A tryptophan set between two arginines on a helix marks one side of a site on the N-acetyltransferase GCN5 from Pseudomonadaceae. The site also takes in a serine-bearing loop and several strands.

The target sequence was: MDEHRIETERLTLRPPQPQDADEVQRLAGDFRIADVTSSIPHPYPPELAQRWIERCVQEWASGAAANFIITESGSGQLVGSIALKEIGRGEAEVGYWIGVPYWSRGYASEACNALVDFAFRQLRLRRLHASHLARNPQSGRVLFKAGFRHLGLGHSACGAQGKVEPVELYERVSGE

The starting design, a 64-residue minibinder, was: MDFEDPDELERFYRRNRRNPRRVRRAFRRLLRTRRGIEIYERFMQRMIERGDDEFLFYLEFYLV

This is the structural model for those sequences.
């Protein structure tokens, strides 16, 4: 039934479920998450996690995105989310966040490497895009470890302040 | 796509919310210029102030 599971050394990536809403709300509600992402608002609105999960279900069904909750395999603890967005024409965009208590454990890199493999081997995509706020260089190291190369500077909105900020742009091409 | 002010951008967004790819493309193009960035920021602030959270899903593919 659930063929969209990805297992790594320490993590399980699986589609979001309604039961994930409370923990997503709690973790994504930390200002430090909104501060380093483009689309997570602060304060985190009531019911947004539930609406996000409903949208994820729709996107999986249509093939428009592959949205995963990241859990620790042993405990089942939700630690973040990672996704392929805007899937089409052999391409997709990668986005992720890791809950603050789980930073600095290599979880972002582990999840990102697994997602890249899934994208190229299972979905047969040829090119992935990603970006991070320029003032958050730690995401650049995650992308670099996952084999992305730097393309240059762009602009995106920061959800916490509704301001456009510089982002660093990256790509990963299959077979590189 | 050029817009003269945040009202024009909002009307475009409302007309096109069933076509997320078109909306995202317009946002990316708008962000190429300083004027476009200002219009986008004012639109974003209005949507946040109103509590209209659906537009946030149009931003997800910039999330890292």

Every structure and outcome here came from computation, with no assay behind it. Each variant was made by mutating the template, meaning the best binder so far.

At the start, the binder's second helix reached toward target Glu86, and its third lay against target Ala157 and Val164. Its fourth helix placed Phe57 against target Trp52 and led into a C-terminal tail.

Modelling suggested that R24K, R28Y and L31I together had little effect on recognition of the target. In the template, binder Arg28 formed a salt bridge with target Glu86, which binder Arg24 only grazed, and binder Leu31 rested on target Val164. Tyrosine cannot keep that charge pair, but the variant could not be placed reliably, so its tolerance went unexplained. The template was kept.

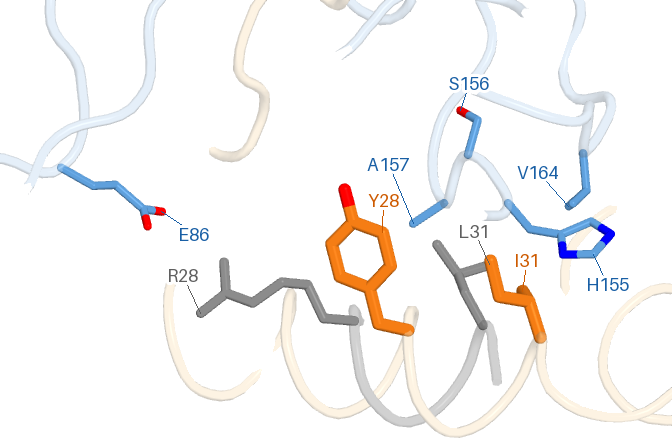
L31I and R28Y are shown near target Glu86 and Val164, with old side chains gray, new ones orange and target residues blue. Only one of the repeated predictions is pictured each time, with dashes for its possible hydrogen bonds; the text goes by what most predictions agree on, which may be fewer bonds.

Compared with the template, the variant carrying Q45Y and F61R showed a predicted loss of affinity and was dropped. Binder Gln45, in the third helix, had hardly met the target, while Phe61 in the tail had lain against target Lys85. Arginine beside that lysine may have been repelled, although no dependable structure supported this.

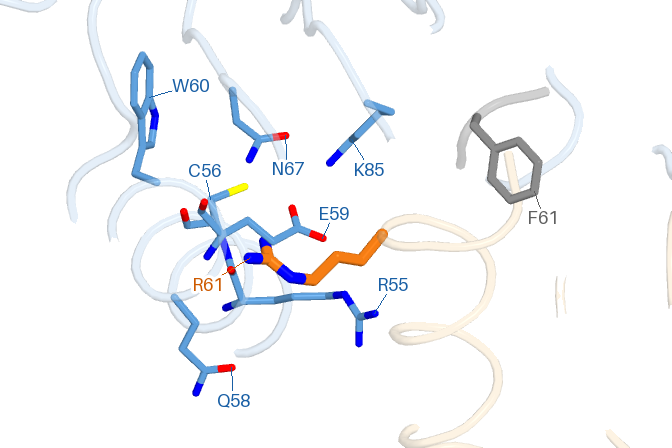
F61R is overlaid on the template's pose near target Arg55, Glu59 and Lys85.

When R21L, E41D and L56I were introduced, predicted binding weakened, and the template stood. Binder Arg21 and Glu41 had hydrogen-bonded to the target backbone at Ile87 and Val164, respectively, and binder Leu56 had touched target Pro41. Leucine's side chain cannot make such a bond and aspartate might fall short, but the new arrangement was uncertain.

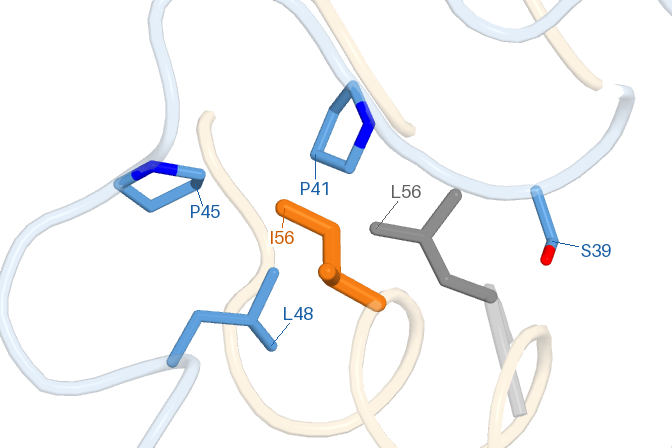
L56I is overlaid on the template's pose near target Ser39 and Pro41.

Swapping in E60D and F61Q left a binder predicted to be about equally good, and neither mutation was kept. Binder Glu60 had only brushed target Ser39, and Phe61 had leaned on target Lys85. The variant's placement was unclear, but an aromatic ring at position 61 seemed dispensable in this template.

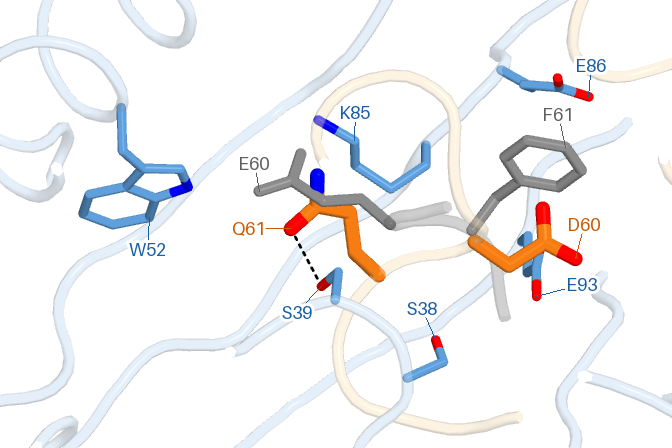
F61Q and E60D are shown with target Ser39, Lys85 and Glu93.

With D53Q, F57L and E60R in place, the binder was expected to bind worse and was set aside. Binder Asp53 had paired with target Arg51, while binder Phe57 had nestled among target Leu48, Arg51, Trp52 and Arg55. Losing the charge pair or the broad ring could have mattered, as could reversing the charge at position 60, and no reliable structure distinguished these possibilities.

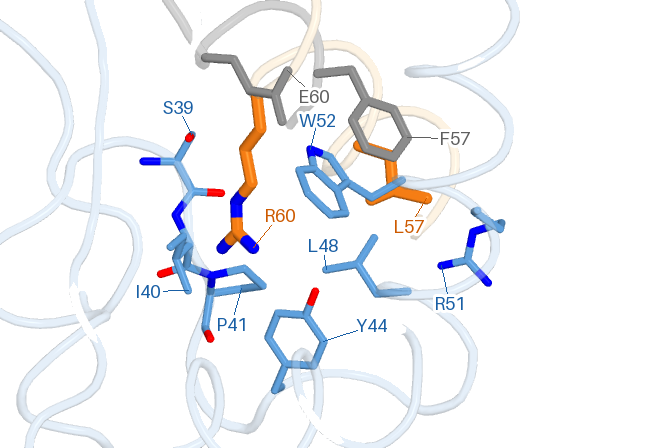
E60R and F57L are overlaid on the template's pose near target Ser39, Leu48, Arg51 and Trp52.

The calculations suggested that D53N with F61Y left recognition much as it was. Binder Asn53 gave up the salt bridge to target Arg51. Binder Tyr61 kept target Lys85 and added Gly95, and the backbone of binder Val64 gained a hydrogen bond to target Tyr96. Gains and losses may have cancelled, and the template stayed.

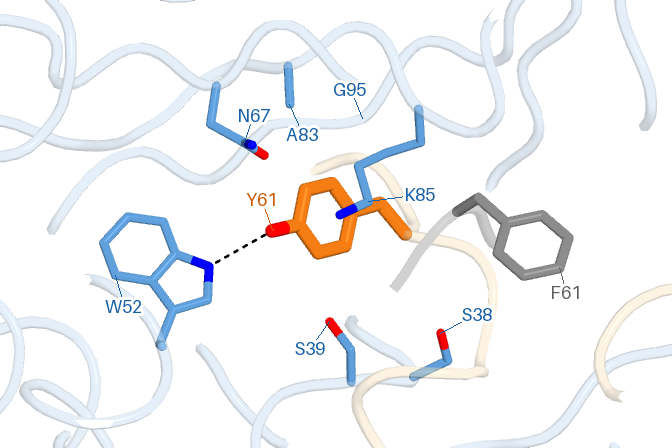
F61Y is shown near target Lys85 and Gly95, with the template overlaid on the new pose.

Relative to the template, the variant carrying F57Q and Y62L lost predicted affinity and was discarded. The ring of binder Phe57 had covered the patch around target Trp52, and that of Tyr62 had met target Ser38 and Ser156. Removing both plausibly cost packing, though the variant had no trustworthy placement.

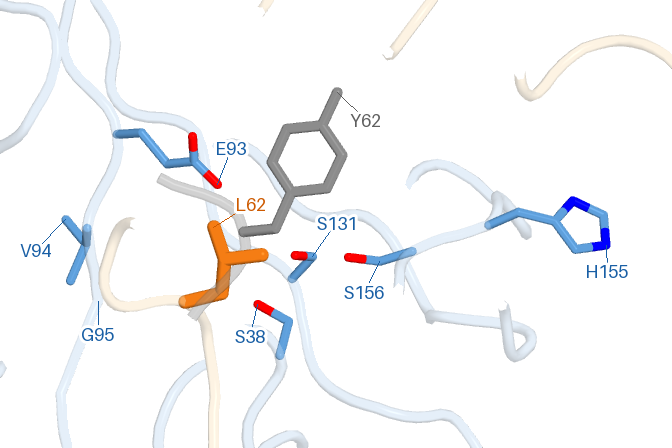
Y62L is overlaid on the template's pose near target Ser38 and Ser156.

When Y40W and D53E were introduced, computed binding weakened, so neither was retained. Binder Tyr40, in the third helix, had sat against target Ala157 and Val164, and Asp53 against target Pro45 and Arg51. Both mutations preserved chemical character while adding size, so poor fit was possible, but the geometry remained unresolved.

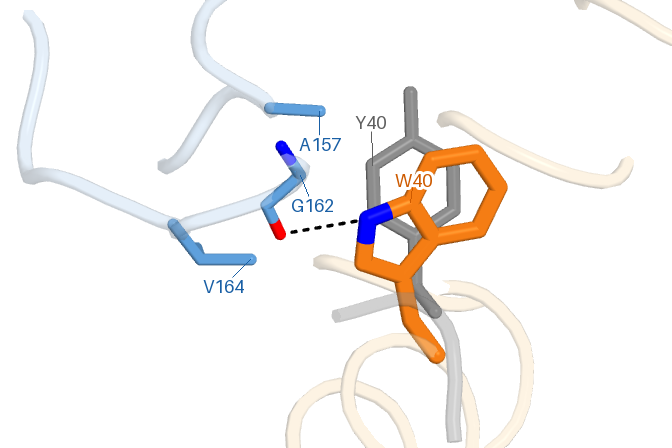
Y40W is shown with target Ala157, Gly162 and Val164.

Swapping in L56F and L63A gave a binder predicted to be stronger, which became the template. Binder Phe56 extended leucine's contact with target Pro41 to Ser39 and Gly159. Binder Leu63 had only skimmed the target, whereas Ala63 settled against target Tyr96 and Leu143, its backbone hydrogen-bonding to target Ser131 and Ser139. The smaller side chain may have let the tail approach more closely, though neither mutation was tested alone. Binder Arg24 also gained a salt bridge to target Glu86, while binder Glu54 lost one to target Arg51.

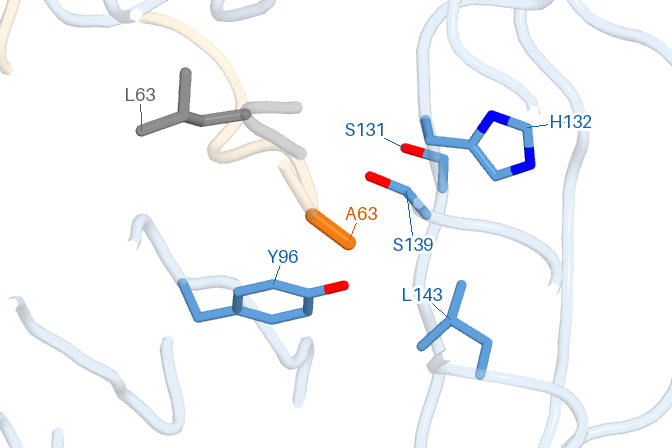
L63A is shown near target Tyr96, Ser131, Ser139 and Leu143, with the earlier binder overlaid on the new pose.

With E60D and F61L in place, the binder was expected to bind far better, and both were carried forward. Binder Asp60, like the glutamate before it, made a backbone hydrogen bond to target Ser38 and lay near the like-charged target Glu93. Binder Leu61 kept target Lys85 and Gly95, gave up Ala83 and Tyr96, and gained a backbone hydrogen bond to Glu93. Salt bridges formed from binder Arg24 to target Glu93 and from binder Glu54 to target Arg51. The more compact pair may have seated the tail better. E60D had brought no gain alongside F61Q, but that was in a different template.

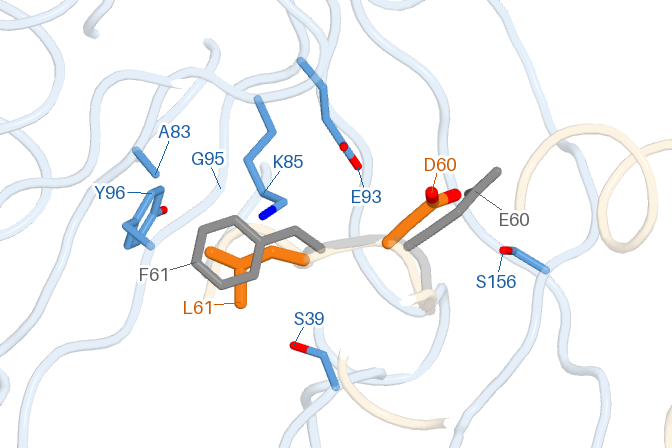
F61L and E60D are shown with target Lys85, Glu93 and Gly95.

Modelling suggested that Q45E with D53S greatly hindered recognition, and the template was unchanged. Binder Gln45 had by now hydrogen-bonded to the backbone of target Gly162, whereas glutamate, lacking the amide donor, held no steady contact. Binder Ser53 touched target Pro45 and Leu48 but lost the salt bridge to Arg51. Binder Phe56 also slipped from target Ile40 and Ala160. Either mutation could have contributed.

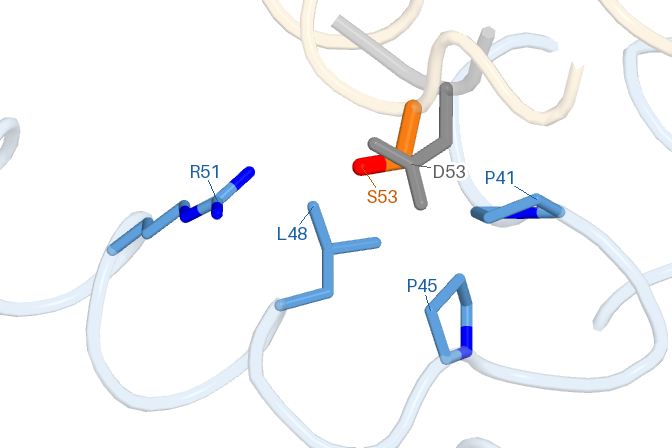
D53S is shown with target Pro45, Leu48 and Arg51.

Compared with the template, the variant carrying R21I, R29E and D53Y gained predicted affinity and replaced it. In the binder's second helix, Ile21 lost arginine's hydrogen bond to target Ile87, and position 29 had no stable contact before or after. Binder Tyr53 surrendered the salt bridge to target Arg51 but lay against both Pro41 and Pro45. Aromatic rings pack well against proline, which may have outweighed the lost polar contacts, although D53Y was not isolated.

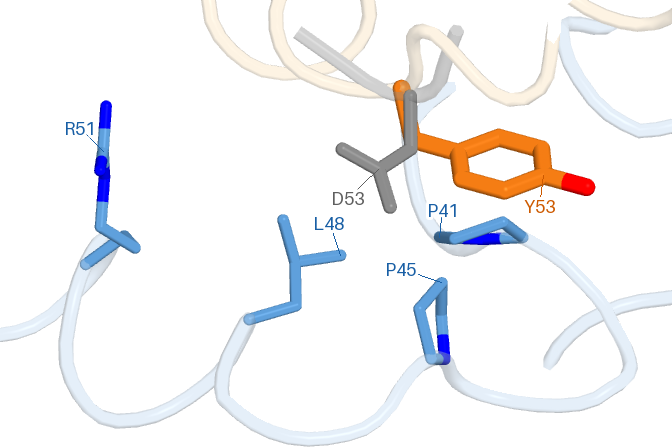
D53Y is shown with target Pro41, Pro45 and Arg51.

When I48V and Y58W were introduced, predicted binding weakened sharply, and both were rejected. Binder Ile48 had only grazed target Gly159, Ala160 and Gly162, while binder Tyr58 had rested on target Arg55 and hydrogen-bonded to it. Tryptophan is bulkier and lacks the hydroxyl, but without a credible structure the cause stayed open.

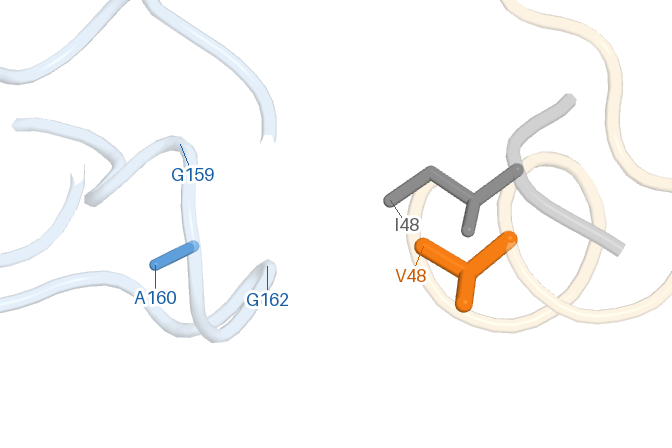
I48V is shown with target Gly159, Ala160 and Gly162.

Swapping in F56L and L61A left a binder predicted to be far weaker, so the template held. Binder Leu56 retained target Ser39 and Pro41 but no longer reached Ile40, Gly159 or Ala160. Binder Ala61 scarcely met the target strands that leucine had covered and lost the backbone hydrogen bond to target Glu93. The smaller side chains apparently left these surfaces underfilled.

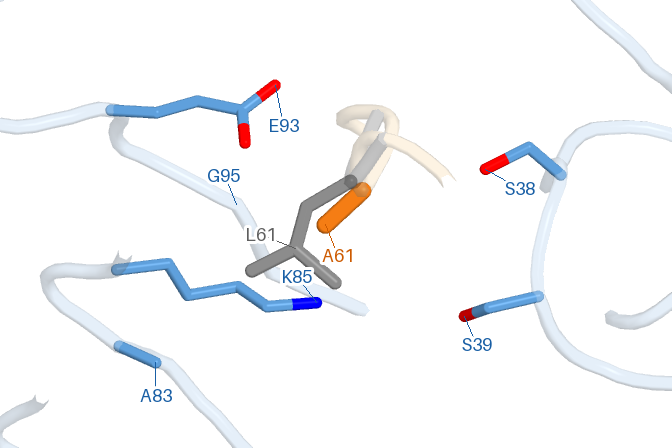
L61A is shown with target Lys85, Glu93 and Gly95.

With R24N, M44S and Y62H in place, the binder was expected to bind far worse and was not kept. Binder Asn24 offered a hydrogen bond to target Glu86 in place of salt bridges to Glu86 and Glu93. Binder Ser44 bonded to the backbone of target Gly162 but lost methionine's packing there and on Ala157 and Lys163. Binder His62 bonded to nearby target serines yet lost target Val167 and Ala157. The new hydrogen bonds seemingly did not repay the lost packing and charge pairs.

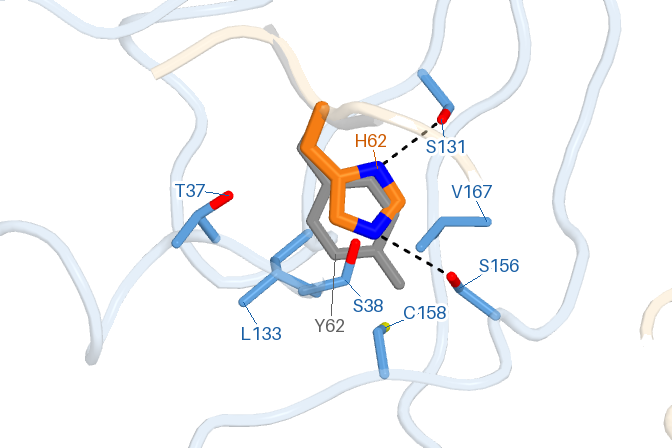
Y62H is shown with target Ser38, Ser131, Ser156 and Val167.

The calculations suggested that E8D, L61F and Y62L hindered recognition, and the template remained. Binder position 8 had no steady contact in either form. Binder Phe61 spread onto target Ala83, Tyr96 and Trp97, but binder Leu62 lost tyrosine's contacts with target His132 and Ser156 and its hydrogen bond to the Ala157 backbone. Binder Tyr40 and Gln45 also lost contacts. Every variant replacing Tyr62 fared worse, hinting that it mattered, though it never changed alone.

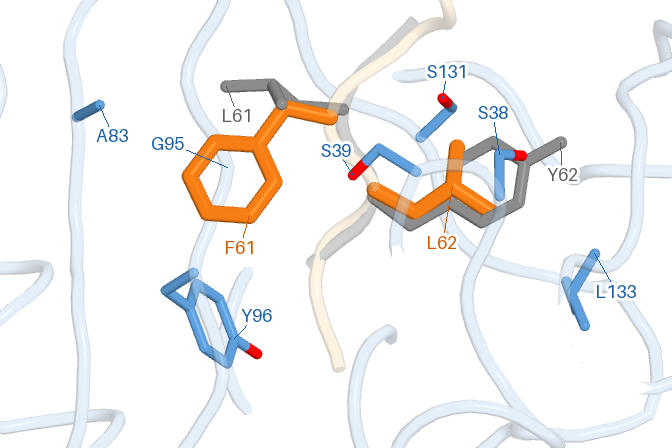
Y62L and L61F are shown with target Ser38, Ala83, Tyr96 and Leu133.

The best design overall carried R21I, R29E, D53Y, L56F, E60D, F61L and L63A. It had a confidently modelled interface and was predicted to bind far better than the start.

Its sequence was: MDFEDPDELERFYRRNRRNPIRVRRAFRELLRTRRGIEIYERFMQRMIERGDYEFFFYLDLYAV

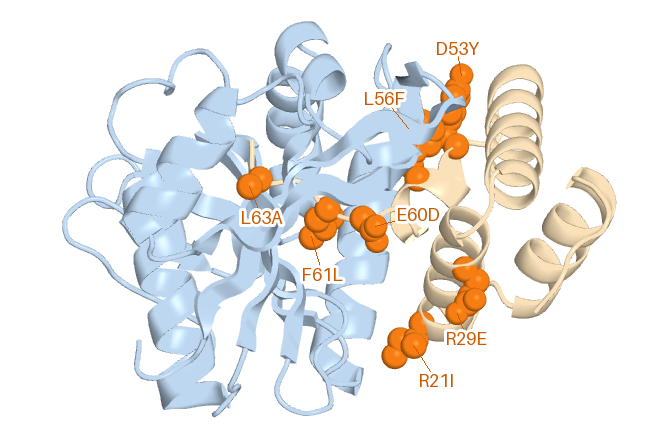
The final complex is shown with the target pale blue, the binder pale orange and side chains that differ from the start as orange spheres.

The predictions favored aromatic residues on the binder's fourth helix: Tyr53 against target Pro41 and Pro45, Phe56 between target Pro41 and Gly159, Phe57 against target Trp52, and Tyr58 against target Arg55. In the binder's tail they favored Asp60, a medium-sized hydrophobic Leu61, an aromatic Tyr62 with its hydroxyl, and a small Ala63, with the backbone close enough to hydrogen-bond to the target. Binder Arg24 supplied positive charge for target Glu86 and Glu93, while binder Met44 and Gln45 provided packing and an amide around target Gly162.

Because mutations came in groups, these preferences were inferences. The changes to avoid, by the same predictions, were combinations that shrank binder positions 56 and 61 to leucine and alanine, replaced Phe57, Tyr58 or Tyr62, made position 45 acidic, or traded the long side chains at 24 and 44 for short polar ones.